The starting design is a 64-residue helical minibinder that rests its second and third helices against a bacterial protein-tyrosine-phosphatase.

Target: MFQRILVVCTGNICRSPVAAALLANALPDRQIESAGLGALVDHGVEPSARALGEAEGLNLASHQARQLSVEMLHTADLILVMSEGQRRAVGELAPEAMGKTMRLGRWLDGGRDIPDPYRKSPEAFEHVHQLLKDATGAWAARL

Starting design: SLRELIEELKDRGPPSMAGETEIAEIFFENSVRKGDTATLRRLARRTTRAVAEARAERRRAGLQ

Backbone model:
Amino acid sequence: MFQRILVVCTGNICRSPVAAALLANALPDRQIESAGLGALVDHGVEPSARALGEAEGLNLASHQARQLSVEMLHTADLILVMSEGQRRAVGELAPEAMGKTMRLGRWLDGGRDIPDPYRKSPEAFEHVHQLLKDATGAWAARL
Amino acid sequence: SLRELIEELKDRGPPSMAGETEIAEIFFENSVRKGDTATLRRLARRTTRAVAEARAERRRAGLQ
């Protein structure tokens, strides 16, 4: 049912590319991509996020951040966002996409937003990385 | 109806569809609550296809 999966965060450098890589490793037969609501277009994965992902064997070197478009939202079967605020932002861009948008952290205990680690401590990056692993693992078990 | 198709997948669908059926049910209930007819129409098409695949798999396996 859900072949094309789009993972969204703000910058498309800290959270969504790592989550997309985790899902792609777990679901090799799916089409999984990422984009940003306010992307740092053409930037690679943020160095701290990249280091954590590569330590687990993720291939993040080729990532180039890209701006979320209405066409990407229309193409996706499932849209995964980091927070309820980002879900609302998707709806402002394409109201018809709201009905296929959920939080990546939906299956975490109590349902959770995934905080933005950008320009924060190494501990913040480690915490977010663990949330991304747990959230994508729970999605992969259902998909 | 879409509700009936989702119930058929829950009751008689293969275990491999259980997680996606749960996700589809959540989208269905949210869309009914919000009056989101475009989402309901998309779900109906995808669920109809999934039910057809589930029925075909049962027939190949010799199940009722």

On the binder's helix 2, I23, I26 and F27 cover a largely nonpolar patch that includes target F2, M102, W107 and W139, while binder E20 and E22 pair with target R30 and R142. Helix 3 reaches target M1, D77, E96 and G99.

All structures and binding verdicts here are computed, not measured. Each step changes the template, meaning the best binder so far.

## Step 1: E22->I + F27->K

Binder E22 lies against target W107 and pairs with R142, while binder F27 nestles among target F2, L78, G99, K100 and M102. With both changes, the binder likely ranks far below the template. No reliable pose emerges. Losing a salt bridge and putting a charge in a nonpolar patch could each be responsible.

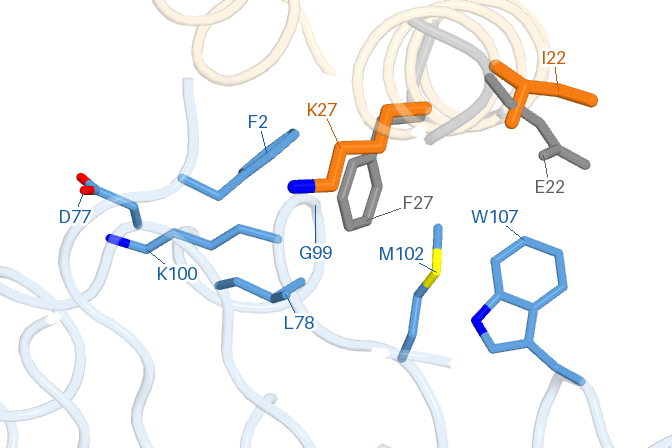
E22->I + F27->K laid onto the template's pose, with old side chains gray, new ones orange, and target residues including F2, M102 and W107 blue. Dashes in these pictures mark polar contacts in a single prediction; a bond that most other predictions lack is treated as absent in the text.

## Step 2: G19->D + K34->Q

Binder G19 grazes target R142, and binder K34 sits near the similarly charged target R87. Given these changes, the variant is expected to fall far short of the template. It cannot be placed with confidence, and the two effects cannot be separated.

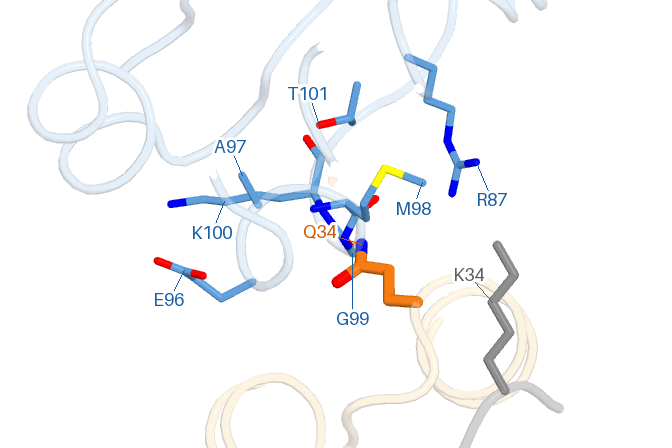
K34->Q laid onto the template's pose, near target R87, E96 and M98.

## Step 3: E22->H + F27->W

Binder E22 supplies the salt bridge to target R142, and binder F27 fills the space by target F2 and L78. Predicted affinity drops sharply. The complex is left uncertain, perhaps because histidine lacks the negative charge or tryptophan is too bulky.

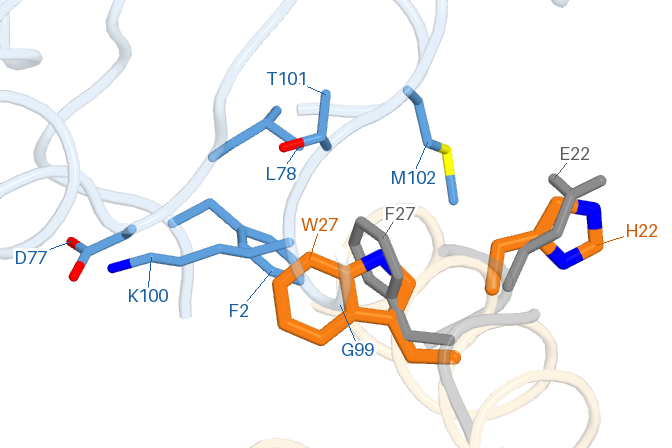
E22->H + F27->W laid onto the template's pose, near target F2, L78 and M102.

## Step 4: R46->L

On helix 3, binder R46 forms a salt bridge with target D77, close to the positive target R4. Once leucine is introduced, the binder is predicted to become much weaker. No dependable pose remains, suggesting that this template relies on the bridge.

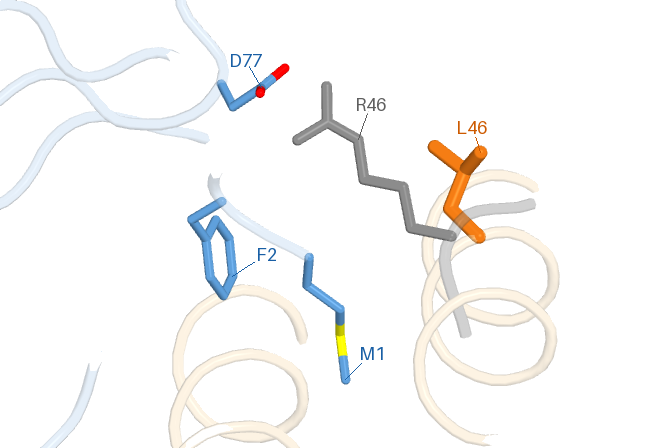
R46->L laid onto the template's pose, beside target M1, F2 and D77.

## Step 5: G19->A

Binder G19, on helix 2, only brushes target R142. The alanine variant is modelled as a far worse binder than the template. Its placement is uncertain, as with aspartate here, so there may be no room for a side chain, or the backbone may need glycine's flexibility.

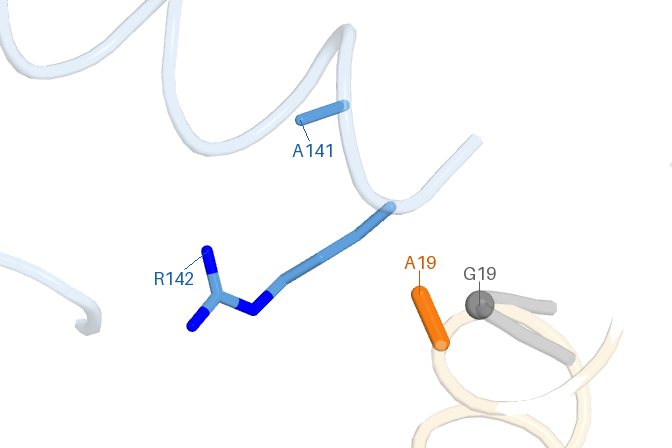
G19->A beside target A141 and R142.

## Step 6: A24->L

Binder A24, on helix 2, touches target M1. With A24->L, the binder likely ranks above the template. Leucine reaches both target M1 and F2, while binder M17 gains contact with target M1 and binder R46 with target F2. The longer side chain probably buries more of this nonpolar surface. The change is carried forward.

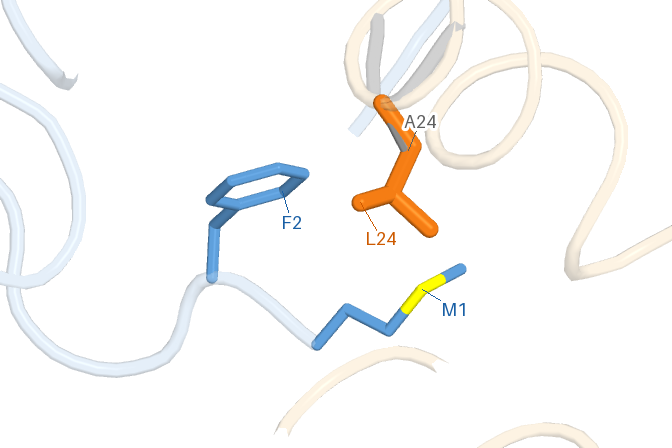
A24->L beside target M1 and F2.

## Step 7: E20->W + A50->W

Binder E20 hydrogen-bonds to the backbone of target M1 and F2 and pairs with target R30. Binder A50 touches target M1. Given two tryptophans, the variant is expected to fall well short of the template. It finds no convincing pose, plausibly through loss of the carboxylate's bonds, crowding around target M1, or both.

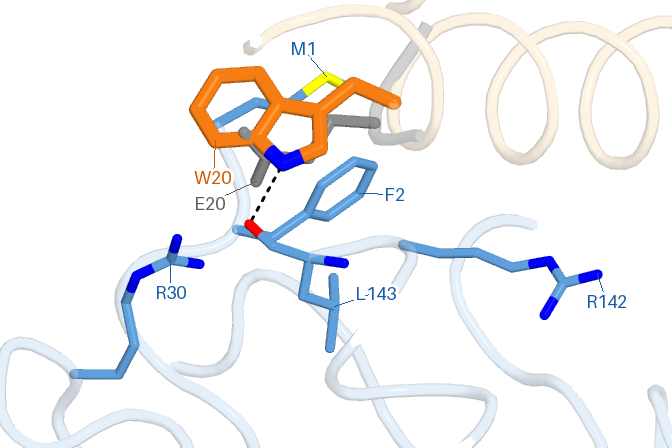
E20->W among target M1, F2, R30, R142 and L143.

## Step 8: E22->W

Binder E22 leans on target W107 and offsets the charge of target R142. Predicted affinity for the E22->W variant falls steeply. Tryptophan touches both residues, and binder I23 also reaches target R142, but this added packing apparently cannot replace the salt bridge.

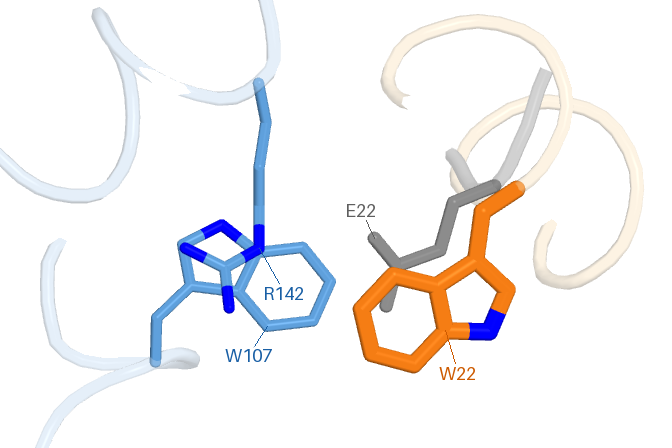
E22->W beside target W107 and R142.

## Step 9: F27->I + R46->L

Binder F27 contacts target F2, L78 and G99 through M102. Binder R46 touches target M1 and F2, bonds to the former's backbone, and pairs with target D77. Once both changes are introduced, the binder is predicted to become tighter, and it serves as the new template.

Binder I27 touches target F2 and K100, and binder L46 touches target F2 and D77. Binder I23, N30 and D36 gain contacts with target R142, G99 and E96 respectively, while binder M17 leaves target M1. Smaller side chains may let the helices settle differently. R46->L fares badly in step 4, so its effect seems to depend on binder I27, L24 or both.

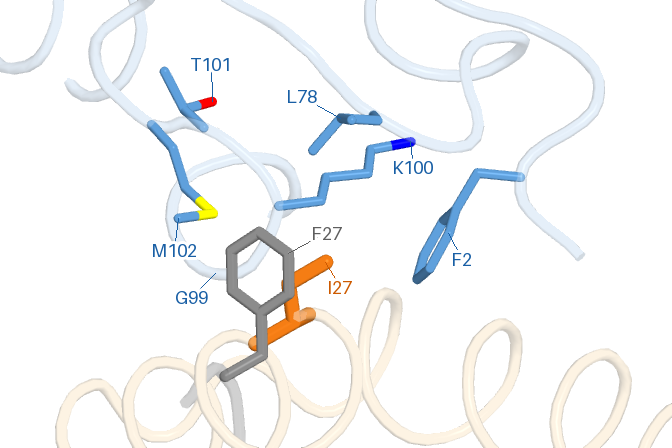
F27->I among target F2, L78, K100 and M102.

## Step 10: I26->P + I27->T

Binder I26 rests on target M102, R106 and W107, and binder I27 on target F2 and K100. This variant is modelled as a much worse binder than the template. It adopts another pose, with the proline against target Y118 and R119 and the threonine against target G38 and A39. Proline probably distorts helix 2, and threonine offers less nonpolar surface.

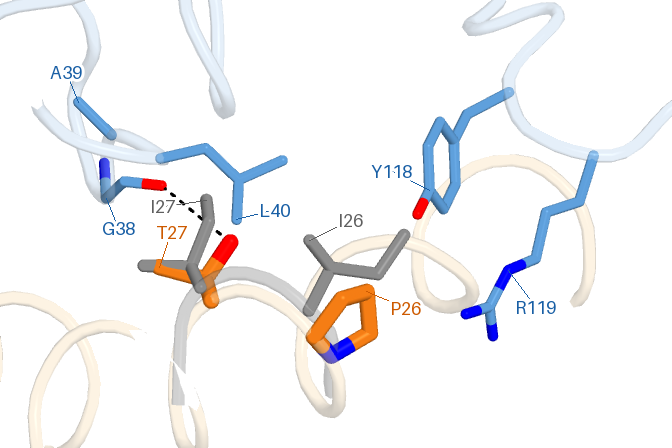
I26->P + I27->T with the old binder laid onto the new pose, near target G38, A39, Y118 and R119.

## Step 11: K34->A

Binder K34, on helix 2, now just skims target M98. With K34->A, the binder likely ranks above the template. Alanine makes the same glancing contact, so packing does not explain the gain. Removing a positive charge that initially sits near target R87 may help. The change joins the template.

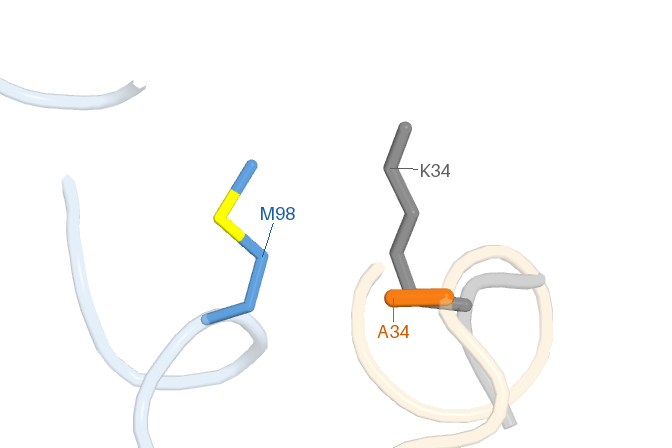
K34->A beside target M98.

## Step 12: T47->V

Binder T47, on helix 3, has no lasting contact with the target. Given T47->V, the variant is expected to fall short of the template. Valine has none either, but neighboring binder L46 loses touch with target D77, hinting at an indirect shift.

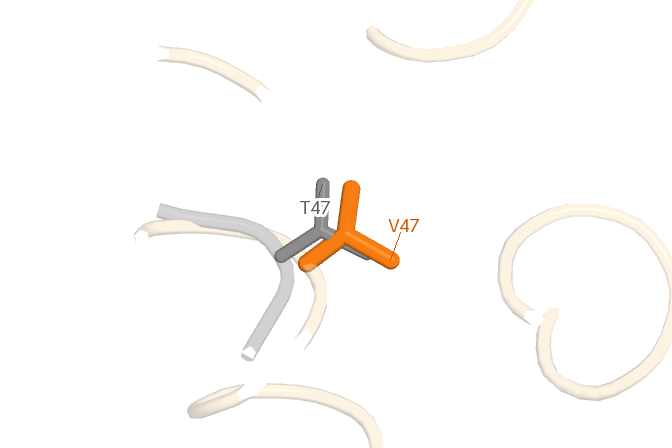
T47->V, with no target residue close enough to draw.

## Step 13: R42->A

Binder R42 pairs with target D77 and bonds to the backbone of target H74, close to the positive target R4 and K100. Predicted affinity for the R42->A variant stays about the same, and the template is kept. Alanine makes no steady contact, so lost attraction and relieved repulsion may cancel.

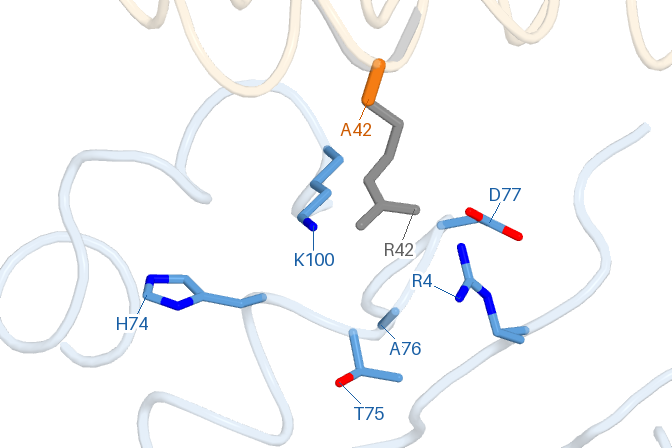
R42->A near target R4, H74, D77 and K100.

## Step 14: F28->Y + T48->R

Neither binder F28 nor T48 consistently meets the target. Once both are replaced, the binder is predicted to be neither clearly tighter nor weaker, and the template stands. The new residues also stay off the interface, which probably explains the tolerance.

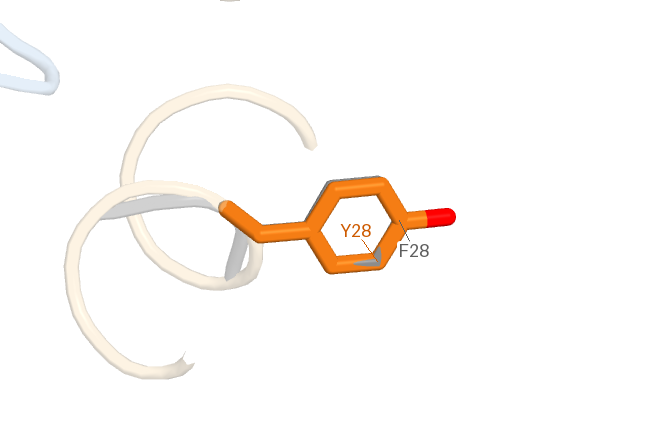
F28->Y, with no target residue near enough to show.

## Step 15: S31->N + A38->H

Binder S31 and A38 lightly touch target G99 and E96 respectively. The variant is modelled as a far worse binder than the template. Asparagine bonds to the target G99 backbone, and histidine lies against target E96. However, binder I27 trades target K100 for M102, binder I26 loses target M102, and binder N30 loses target G99. Added bulk may disturb the surrounding fit.

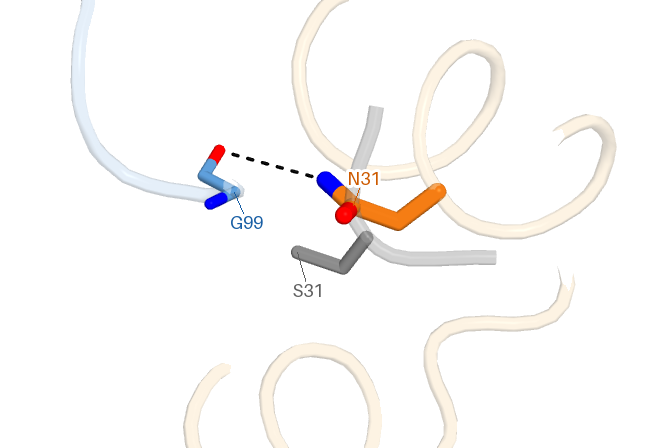
S31->N beside target G99.

## Step 16: E22->Y + I27->Y

Binder E22 engages target W107 and R142, and binder I27 meets target F2 and K100. With two tyrosines, the binder likely ranks far below the template. Their packing persists and extends to target G99, but the salt bridge disappears. Binder D36 also loses its bonds to the backbone of target M98 and G99, and binder T39 leaves target G99. Any of these losses could matter.

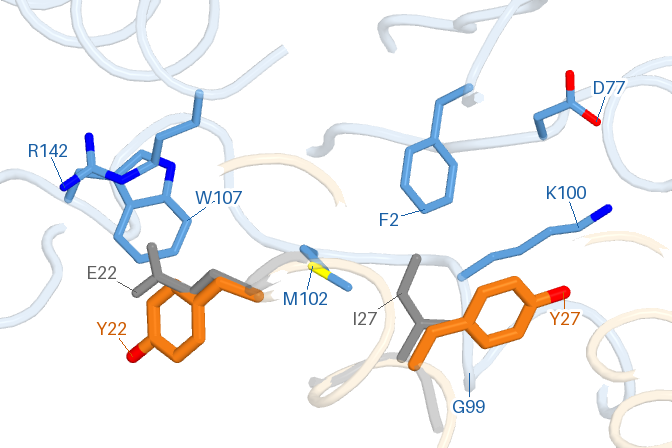
E22->Y + I27->Y among target F2, G99, K100, W107 and R142.

## Step 17: R42->Q

Binder R42 reaches from helix 3 to target H74 and D77. Given R42->Q, the variant is expected to roughly equal the template, which is retained. Glutamine hydrogen-bonds to target D77, K100 and the A76 backbone. Since alanine does about as well, this position probably contributes little overall.

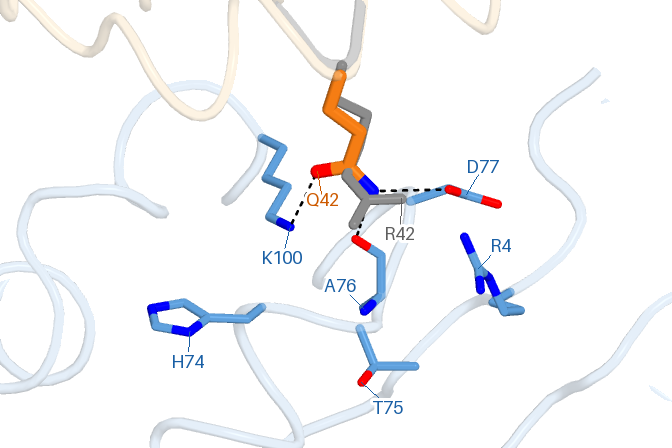
R42->Q near target A76, D77 and K100.

## Step 18: D36->M

Binder D36, in the loop between helices 2 and 3, touches target E96 and bonds to the backbone of target M98 and G99. Predicted affinity for the D36->M variant plunges. Methionine lies against all three, and the backbone of binder T37 and A38 bonds to target E96, but the aspartate's bonds vanish and binder T39 leaves target G99. This target loop seems to need a hydrogen-bond acceptor more than nonpolar cover.

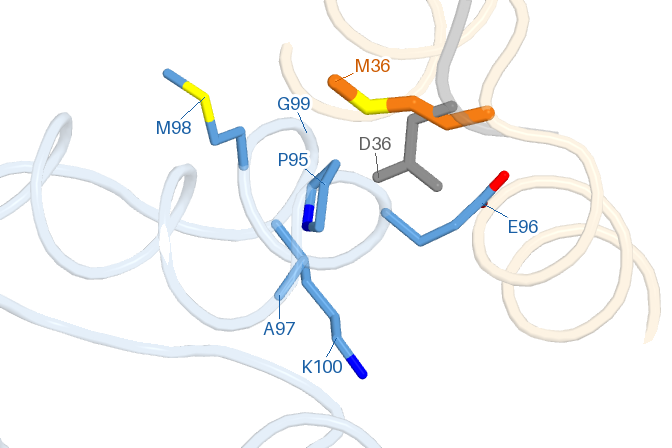
D36->M beside target E96, M98 and G99.

## What the target wants

The best design is the template from step 11, carrying A24->L + F27->I + K34->A + R46->L. It is predicted to bind far better than the start, with a confidently modelled interface.

Final design: SLRELIEELKDRGPPSMAGETEILEIIFENSVRAGDTATLRRLARLTTRAVAEARAERRRAGLQ

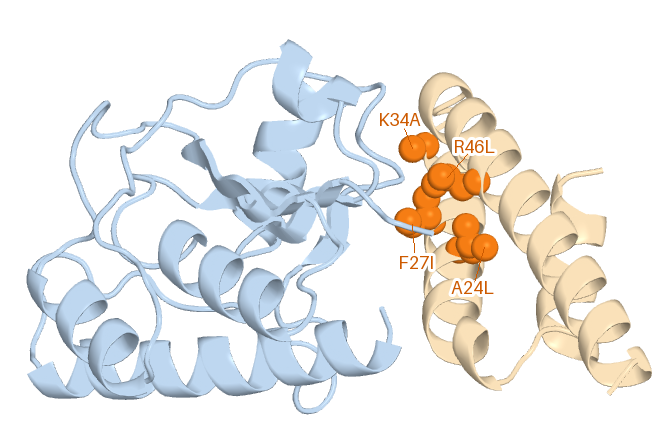
The final complex, with the target pale blue, the binder pale orange, and side chains that differ from the start as orange spheres.

The predictions favor an aliphatic core of binder I23, L24, I26, I27 and L46, covering target F2 and its surroundings. Of these, I27 and L46 are supported only as a pair, with L24 present. Around that core, they favor three acidic anchors: binder E20 at the target's N-terminus and R30, binder E22 at target R142, and binder D36 at the backbone of target M98 and G99. Single changes support the last two, whereas E20 is tested only in combination.

Elsewhere on the binder, the predictions prefer glycine at 19, alanine at 34 and threonine at 47, and tolerate the changes tried at 28, 42 and 48. They disfavor trading the acidic anchors for nonpolar bulk. Combined changes also caution against proline in helix 2, polar or large aromatic replacements at 27, and larger side chains at 31, 38 and 50.